# Mutating an antibody Fv against a MazG domain protein

The target was the NTP pyrophosphohydrolase MazG putative catalytic core domain-containing protein from Nostocaceae.

Target sequence (residues cited without a prefix): MTPVVKPSSWLEKGIQLKKVNNINLFKITDELSDRMQELVDKKTADSQTPEEEAELEAIGELVIIVTYINGMIANEARESNEPGNRDMGIDRN

Starting Fv (heavy chain H: and light chain L:, each numbered sequentially): VH: EVTLKESGPALVKPTQTLTLTCTFSGFSLSTSGISVGWIRQPPGKALEWLANIFSSDAKFYNPSLKNRLTISKDTSKNQVVLTMTNMDPVDTATYYCARIYGVYFDVWGQGTMVTVSS VL: DIQMTQSPSSLSASVGDRVTITCLASEDILFALAWYQQKPGKAPKLLIYAAFMTESGVPSRFSGSGSGTDYTLTISSLQPEDFATYYCQQLFISGVTFGGGTKVEIK

A model of the two together, with the target as the first chain:
């Protein structure tokens, strides 16, 4: 059965930028987090509809994508933010 | 069906370079979104991540060890190779390779014990 | 970088008990958390990914929950085969970091 809900349906309301450790990363919003918890609770109670099962799978994929992108951003920032260089104008000032 | 196996020396002397090979089957590094990583575990201690390599040849290293680590792949042989320079007795550990699906280590090799001593 | 504090470091429980293991991150890790099981002499096995998602083939008694900095692995009814060390792991936000582990022993 083909998923009805695509991960992209949560892009506008489920993802936001937030500064973490002086790096702008993508964060899952409280709205999406609450929906994830609701769907997991239904799965644990064996009360999910097929549409809700597809939705949880799609959200899981979105979290994986966001996690991967954040890892790339953090790794790149770590390489350009070496000790002793922070106050020497290495960034975009 | 998916398997990974580590190979390399069981004993290394201090200052030598360790070379470990991960040989895998049941998947290919030519598949987008698949990658392989290395993790080690000193006896009785927690797991420590070393490095990942992706099908795109993107590489990520543990920052505390990156000056000592090099990871590479040979897609045609289904192999990933890790080298770690300047080995020290504190590097004694079991070394695992594992498949990364997305960002999680979903299948692990059995591990290979590497002892570093004079 | 992100510190992962796992508690308890060990516990003893009886078959049938509900077991809860906690992992605290020093920063919001954005659901980028996995749980692994490791038996003595064996490689770790993935149980939970994306903080909530159960890996294929993992018994339904294992569940993950949490958000932000606080994450929990729950075993709803402990079985004899569940005696192992459990590790949490954060991914990619500042590299890969594992918790210190929780050893679960049978009484």
């Amino acid at each position: 059965m083909t998923p009805v809900v695509k991960p992209s349906s949560w892009l506008e309301k489920g993802i936001q930028l937030k500064k973490v450790n002086n790096i702008n990363l993508f964060k899952i919003t409280d709205e999406l987090s609450d929906r994830m918890q609701e769907l997991v609770d239904k799965k644990t109670a064996d009360s999910q509809t097929p549409e809700e099962e597809a939705e949880l799978e799609a959200i899981g994929e979105l979290v994986i994508i966001v996690t991967y992108i954040n890892g790339m951003i953090a790794n790149e920032a770590r390489e350009s933010n070496e000790p002793g260089n922070r106050d020497m104008g290495i960034d975009r000032n | 069906e998916v398997t990974l196996k580590e190979s390399g020396p069981a004993l290394v002397k201090p200052t030598q370079t360790l070379t470990l090979t991960c040989t895998f089957s049941g998947f290919s590094l030519s598949t987008s979104g698949i990658s392989v990583g290395w993790i080690r575990q000193p006896p009785g201690k927690a797991l420590e991540w070393l490095a990942n390599i992706f099908s795109s040849d993107a590489k990520f290293y543990n920052p505390s060890l990156k000056n000592r680590l090099t990871i590479s792949k040979d897609t045609s042989k289904n192999q990933v190779v890790l080298t770690m320079t300047n080995m020290d007795p504190v590097d004694t550990a079991t070394y695992y390779c594992a498949r990364i699906y997305g960002v999680y280590f979903d299948v692990w090799g059995q591990g290979t014990m590497v002892t570093v001593s004079s | 970088d992100i510190q992962m504090t796992q508690s308890p470091s060990s516990l003893s429980a009886s078959v049938g008990d509900r077991v809860t293991i906690t992992c605290l991150a020093s920063e919001d890790i954005l659901f980028a958390l996995a749980w692994y099981q490791q038996k003595p002499g064996k490689a770790p096995k993935l149980l939970i990914y994306a903080a909530f998602m159960t890996e294929s083939g993992v018994p339904s008694r294992f569940s993950g929950s949490g958000s932000g900095t606080d994450y929990t692995l729950t075993i709803s009814s402990l079985q004899p085969e569940d005696f192992a060390t459990y590790y949490c792991q954060q991914l990619f936000i500042s590299g890969v970091t594992f918790g210190g582990g929780t050893k679960v022993e049978i009484k």

All structures and binding outcomes described here came from computation, and none was measured.

## Trial 1: H:F54V and L:F92H

The starting Fv served as the first working design. H:F54V shortened a side chain resting on Y68, and L:F92H replaced one that grazed N70. For binding to the target, the pair was predicted to be detrimental. No reliable pose emerged, so lost aromatic packing was only a possible explanation.

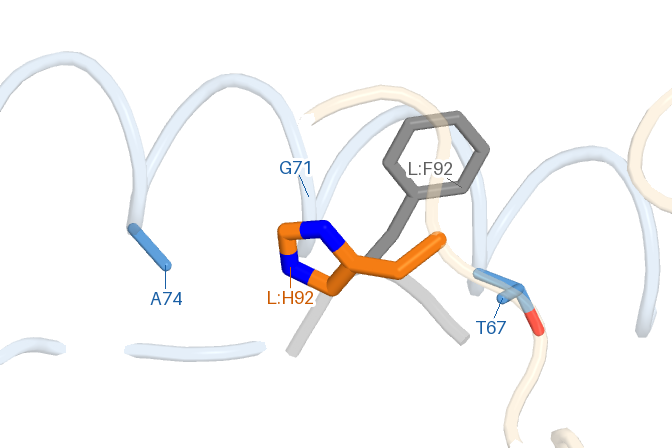
L:F92H near T67, G71 and A74, with the old side chain gray, the new one orange and target residues blue. Only one of the repeated predictions is pictured each time, with dashes for its possible hydrogen bonds; the text follows the consensus of the predictions, so the two can differ.

## Trial 2: L:E27S and L:A50I

L:E27 hydrogen-bonded to N21, and the small L:A50 sat against V63. Together, L:E27S and L:A50I decreased the binder's computed affinity. The complex could not be modelled confidently; a lost hydrogen bond or crowding by isoleucine might have been responsible.

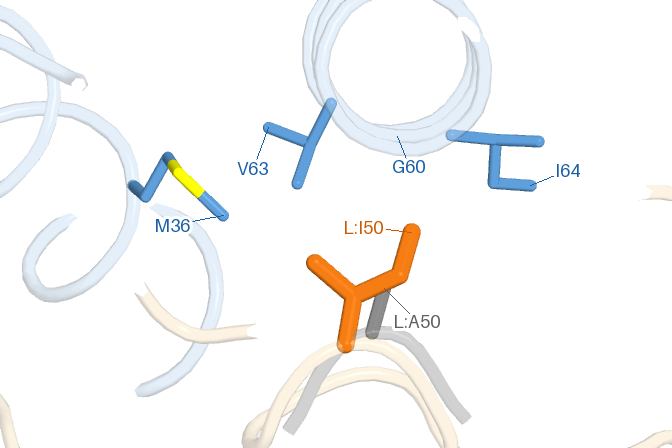
L:A50I with target residues M36, G60, V63 and I64.

## Trial 3: L:M53W and L:I93A

L:M53W enlarged a residue lying on L56, while L:I93A trimmed one in faint contact with L25 and A74. Placed in the working design, they seemed strongly unfavorable to predicted binding. Without a dependable pose, the cause remained unclear.

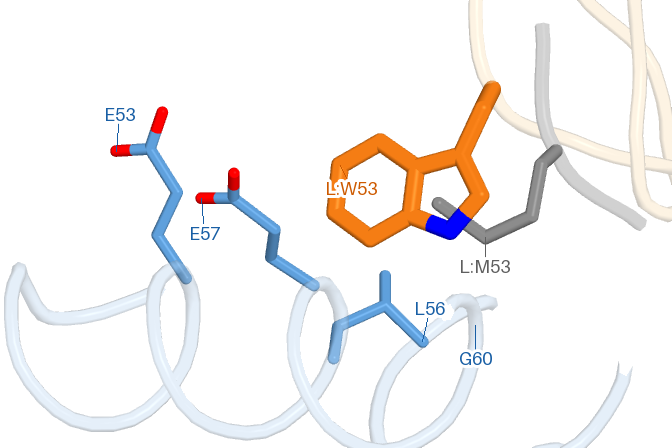
L:M53W with target residues L56, E57 and G60.

## Trial 4: H:G102K and L:L30D

H:G102K added a side chain where glycine had brushed I64, and L:L30D replaced a leucine lying against K27. Versus the working design, the variant was predicted to bind far better, and both mutations were carried forward.

H:K102 formed a salt bridge with E61 and packed against I64, although H:V103 lost contact with T67. L:D30 lay against K27 and I28, making a salt bridge to the former and a hydrogen bond to the latter's backbone. Charge complementarity probably helped, but the two contributions could not be separated.

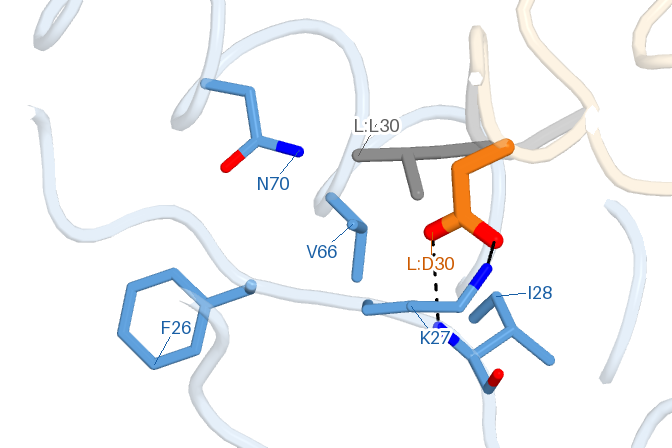
L:L30D with target residues F26, K27 and I28.

## Trial 5: L:L91Y and L:F92V

In the new working design, L:L91 grazed T67 and L:F92 rested on L25 and N70. For modelled binding, L:L91Y with L:F92V was roughly neutral, and neither was kept. Both new residues touched T67 only lightly, and L:F31 lost its packing with S33. The contacts did not explain why these losses cost so little.

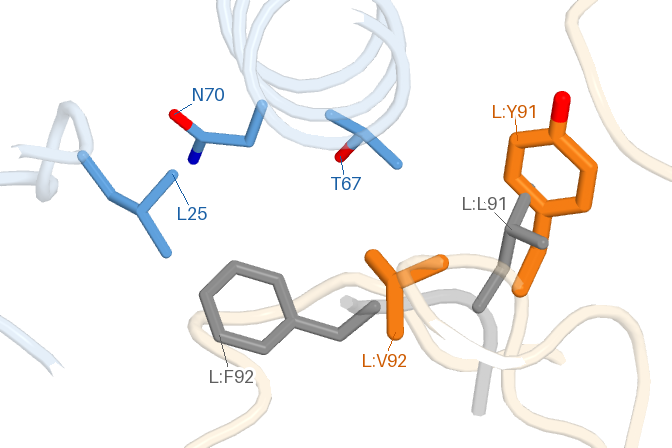
L:L91Y and L:F92V with target residues L25, T67 and N70.

## Trial 6: L:D30R and L:S94T

L:D30R reversed the charge that engaged K27 and I28, while L:S94T altered a residue skimming R78. The mutations sharply decreased predicted affinity. Arginine still lay against K27 but had neither the salt bridge nor the I28 contacts, whereas threonine skimmed R78 as before. Placing a cation beside a target lysine was therefore the likelier cause.

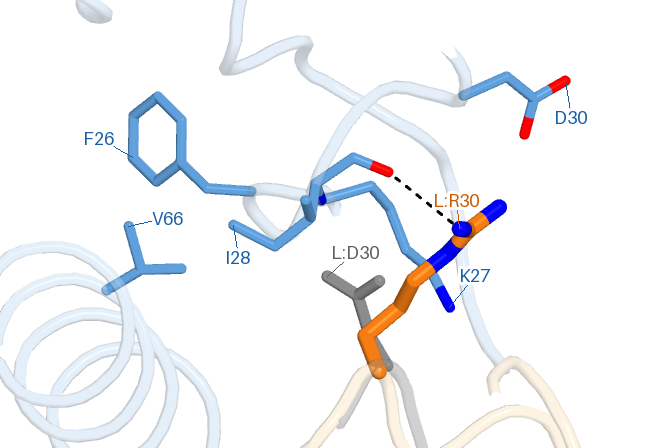
L:D30R with target residues F26, K27 and I28.

## Trial 7: L:F31N and L:M53L

L:F31 packed against I28, S33 and M36, and L:M53 against L56, E57 and G60. In the working design, L:F31N with L:M53L appeared unfavorable to computed binding. Asparagine only brushed M36 and V63, and leucine no longer reached E57. Reduced packing at either site could have accounted for the decline.

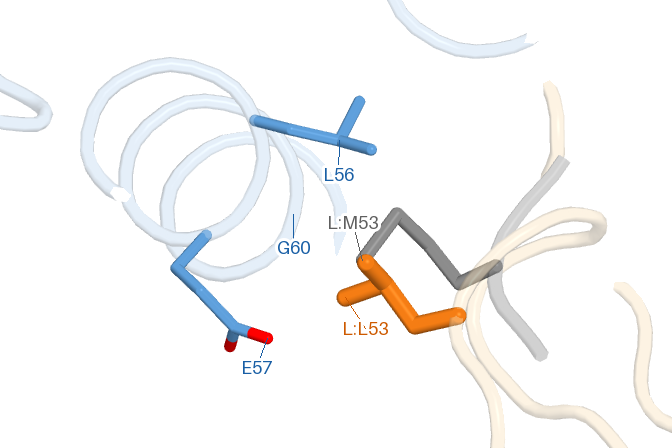
L:M53L with target residues L56, E57 and G60.

## Trial 8: L:A50K

L:A50K alone replaced the methyl group against V63 with a long, charged side chain. The variant was predicted to bind far worse than the working design, and no convincing pose was found. Together with the isoleucine variant of trial 2, this suggested that the position had little room to spare.

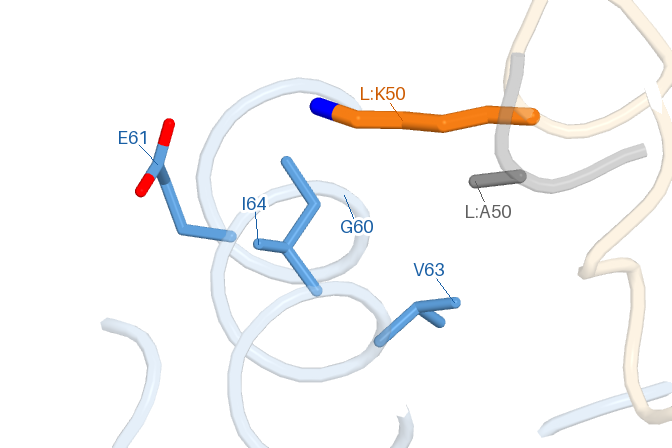
L:A50K with target residues G60, E61, V63 and I64.

## Trial 9: H:K59Y and L:F31G

H:K59Y changed a residue with no persistent target contact, and L:F31G removed the ring from I28, S33 and M36. The combination was detrimental to predicted binding.

H:Y59 gained a backbone hydrogen bond to N75, but L:G31 scarcely reached V63. L:D28 exchanged its K27 salt bridge for a backbone hydrogen bond, and L:F92 lost its packing with L25 and N70. Glycine may have loosened the light-chain loop and its neighbors.

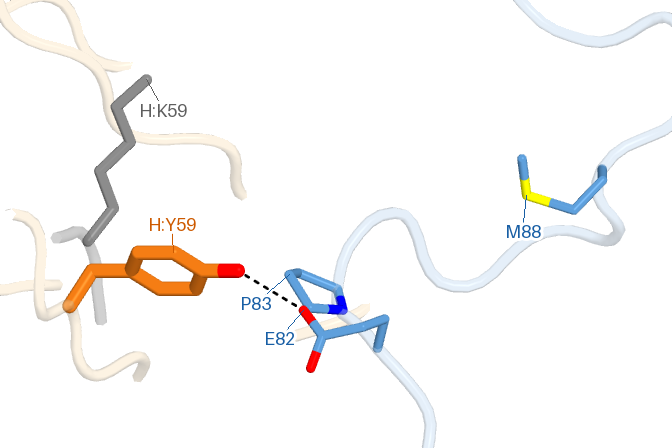
H:K59Y with target residues E82, P83 and M88.

## Trial 10: H:Y61W and H:K102F

H:Y61 had no stable target partner, whereas H:K102 engaged E61 and I64. H:Y61W with H:K102F left computed affinity essentially unaltered, so the working design stayed unchanged.

In a shifted pose, H:W61 met G89 and D91, and H:F102 met I64 and Y68. H:Y101 now hydrogen-bonded to E61, while H:V103 packed against T67 and H:Y104 against I64. These gains plausibly offset the missing salt bridge.

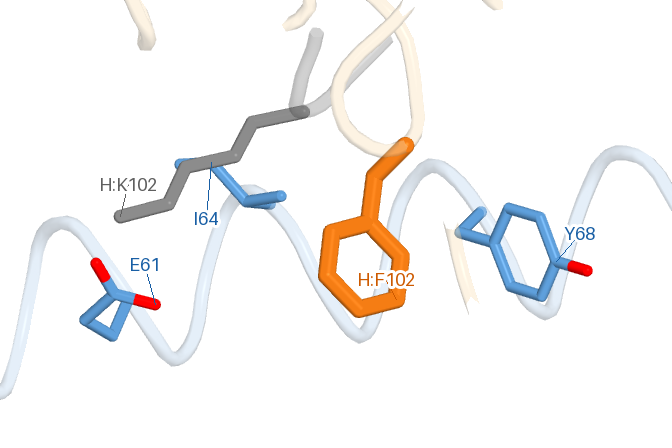
H:K102F with target residues E61, I64 and Y68.

## Trial 11: L:D28R and L:F31M

L:D28R replaced a salt-bridge partner of K27, and L:F31M replaced the ring on I28, S33 and M36. In the working design, the pair seemed highly unfavorable to modelled binding. L:R28 put a positive charge near K27, and L:M31 retained only S33 and M36. L:D30 also lost its K27 packing and its hydrogen bond to I28. Charge repulsion may have disturbed the whole loop.

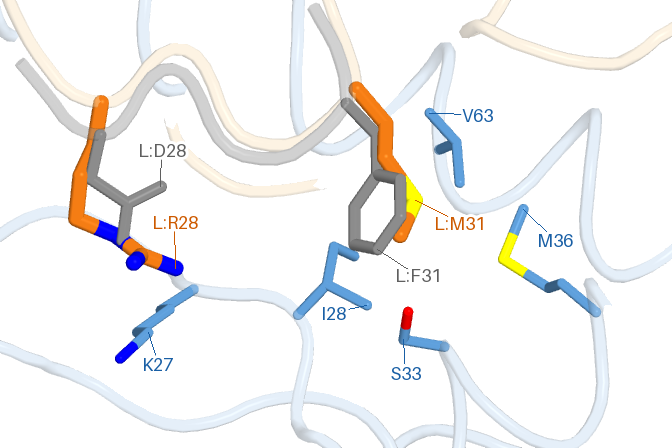
L:D28R and L:F31M with target residues K27, I28, S33 and M36.

## Trial 12: L:D28N and L:Y49S

L:D28N neutralized the same partner of K27, while L:Y49S removed a framework ring from I64. Versus the working design, this variant was expected to bind worse. L:N28 made a backbone hydrogen bond to K27, L:S49 had no lasting contact, and L:F31 gained V63. The lost salt bridge, the lost ring or both probably outweighed the gains.

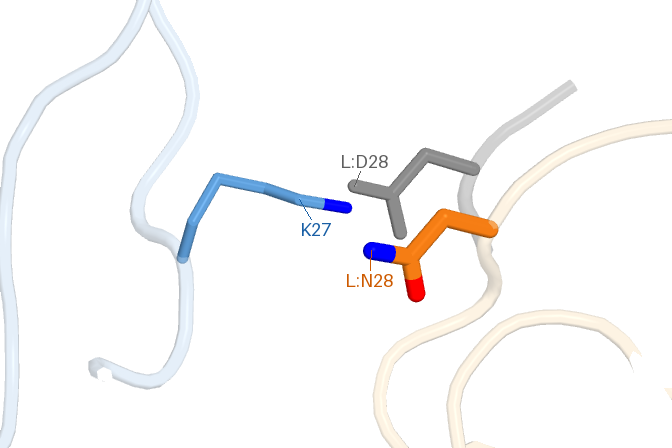
L:D28N with target residue K27.

## Trial 13: L:Y49F and L:S94A

L:Y49F and L:S94A each deleted a hydroxyl, from residues that leaned on I64 and brushed R78, respectively. For predicted binding, the pair was about neutral and was not retained. Both contacts persisted, suggesting that neither hydroxyl contributed much.

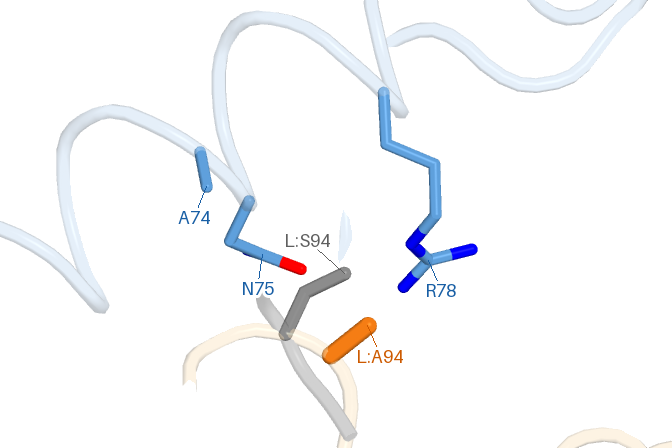
L:S94A with target residues A74, N75 and R78.

## Trial 14: L:F31M and L:I93L

L:F31M again replaced the ring on I28, S33 and M36, now alongside L:I93L at a residue touching A74. The mutations increased computed affinity, and both entered the working design.

L:M31 packed against I28, M36 and V63. L:L93 kept A74, took over L25 and N70 from L:F92, and made a backbone hydrogen bond to R78. Leucine's different branching may have fitted this patch better, although its effect was not isolated. Methionine's presence here also pointed to L:D28R as the main liability in trial 11.

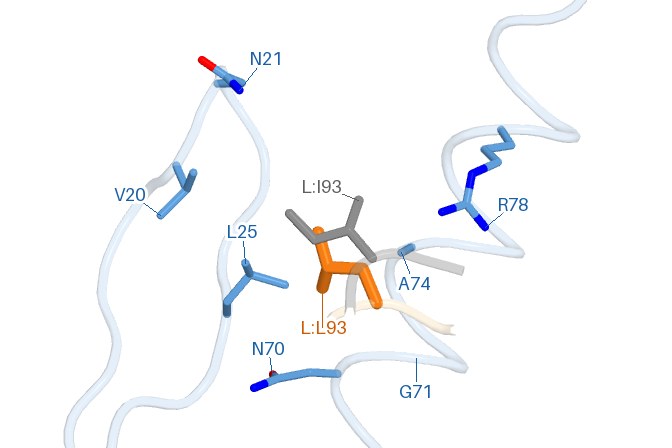
L:I93L with target residues L25, N70, A74 and R78.

## Trial 15: L:F92I

L:F92I changed a residue that now only grazed L25 and N70. Placed in the working design, it appeared strongly unfavorable to predicted binding. Isoleucine made no consistent target contact, L:L91 lost its packing with T67, and L:L93 lost N70.

The ring may have supported the loop's shape. However, valine, also β-branched, had been tolerated in trial 5 beside L:Y91 and L:I93, so any such role seemed to depend on the neighbors.

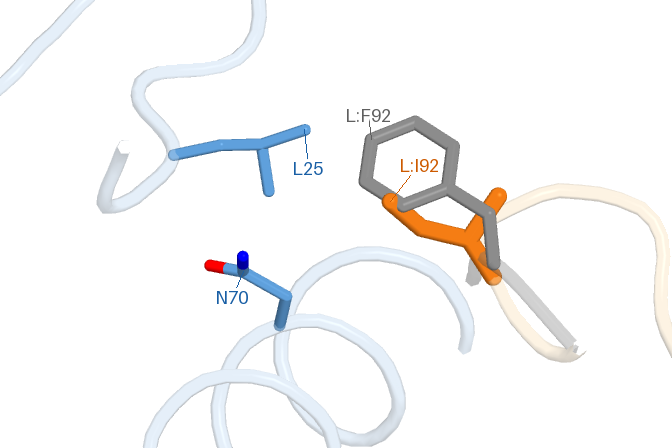
L:F92I with target residues L25 and N70.

## Trial 16: H:F60S

H:F60S exchanged a ring lying on N75 for a small polar group. The variant was predicted to bind about as well as the working design and was not adopted. Serine merely brushed G89, implying that the packing against N75 added little.

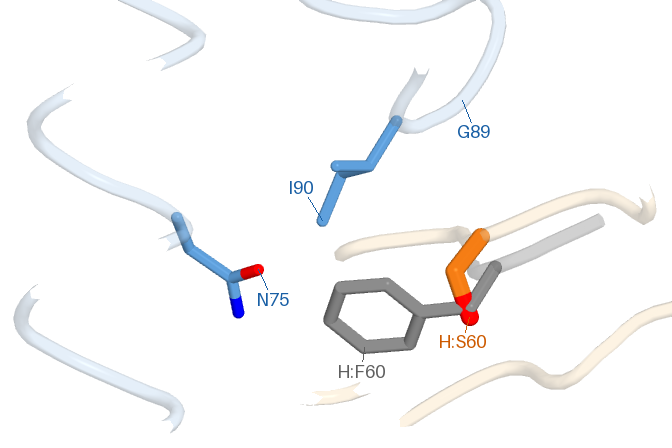
H:F60S with target residues N75, G89 and I90.

## Trial 17: L:S94F

L:S94F enlarged a residue in marginal contact with G71, N75 and R78. For modelled binding it was beneficial, and it joined the working design. The ring packed against Y68, G71 and M72, although L:L93 lost its hydrogen bond to R78. Because glycine lacks a side chain, G71 probably left a hollow on the helix that phenylalanine could fill and smaller residues could not.

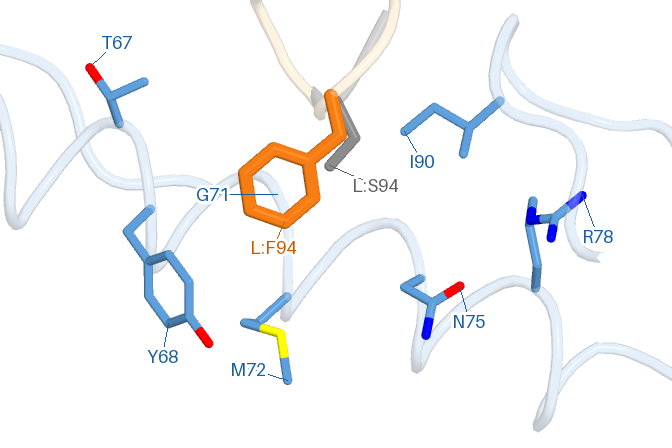
L:S94F with target residues Y68, G71 and M72.

## Trial 18: H:F54L and L:F94T

H:F54L and L:F94T removed two rings from Y68, the second also covering G71 and M72. Together they greatly decreased predicted affinity and were discarded. H:L54 had no stable contact, and L:T94 rested on R78 instead. L:L93 lost L25, while L:M31 gained S33. Stripping aromatic packing from around Y68 was the likely cause, though each mutation's share was unknown.

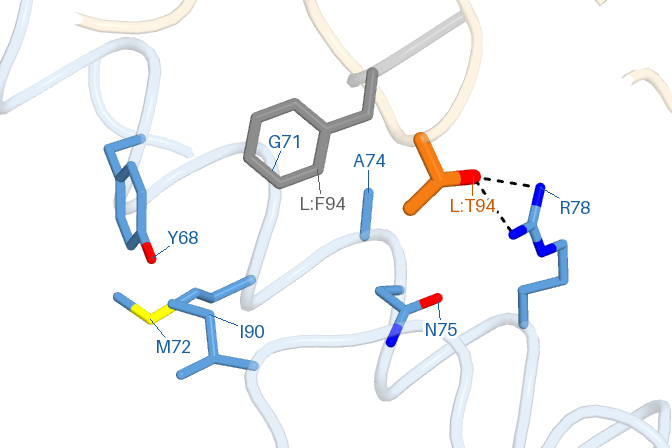
L:F94T with target residues Y68, G71, M72 and R78.

## What the predictions favored

The best design carried H:G102K, L:L30D, L:F31M, L:I93L and L:S94F. It had a confidently modelled interface and was predicted to bind far better than the starting Fv.

Its sequence was: VH: EVTLKESGPALVKPTQTLTLTCTFSGFSLSTSGISVGWIRQPPGKALEWLANIFSSDAKFYNPSLKNRLTISKDTSKNQVVLTMTNMDPVDTATYYCARIYKVYFDVWGQGTMVTVSS VL: DIQMTQSPSSLSASVGDRVTITCLASEDIDMALAWYQQKPGKAPKLLIYAAFMTESGVPSRFSGSGSGTDYTLTISSLQPEDFATYYCQQLFLFGVTFGGGTKVEIK

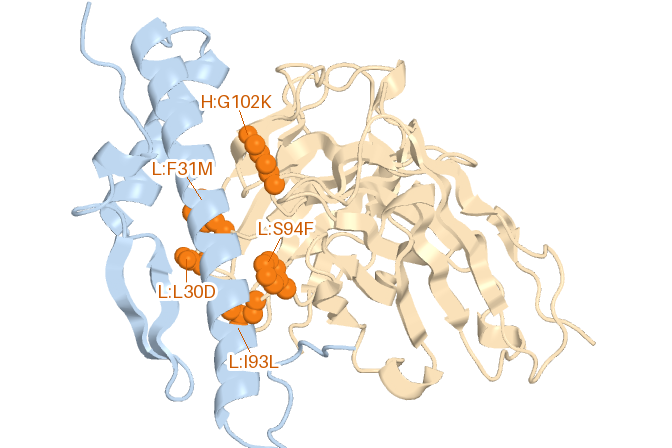
The final complex, with the target pale blue, the binder pale orange and side chains differing from the start as orange spheres.

The predictions favored acidic residues at L:28 and L:30, facing the target's strand residue K27. Along the helices they favored mainly hydrophobic packing: aromatic rings at H:54 and L:94 around Y68, tyrosine or phenylalanine at L:49 against I64, and a small alanine at L:50 against V63. Methionines at L:31 and L:53 and leucine at L:93, beside L:F92, extended this surface. H:102 accommodated lysine paired with E61, or phenylalanine when accompanied by H:W61. Many of these preferences were inferred from paired mutations.

The clearest changes to avoid were lysine at L:50 and, beside L:L93, isoleucine at L:92. The predictions also argued against positive charge near K27, a tiny or polar residue at L:31, and loss of the rings around Y68.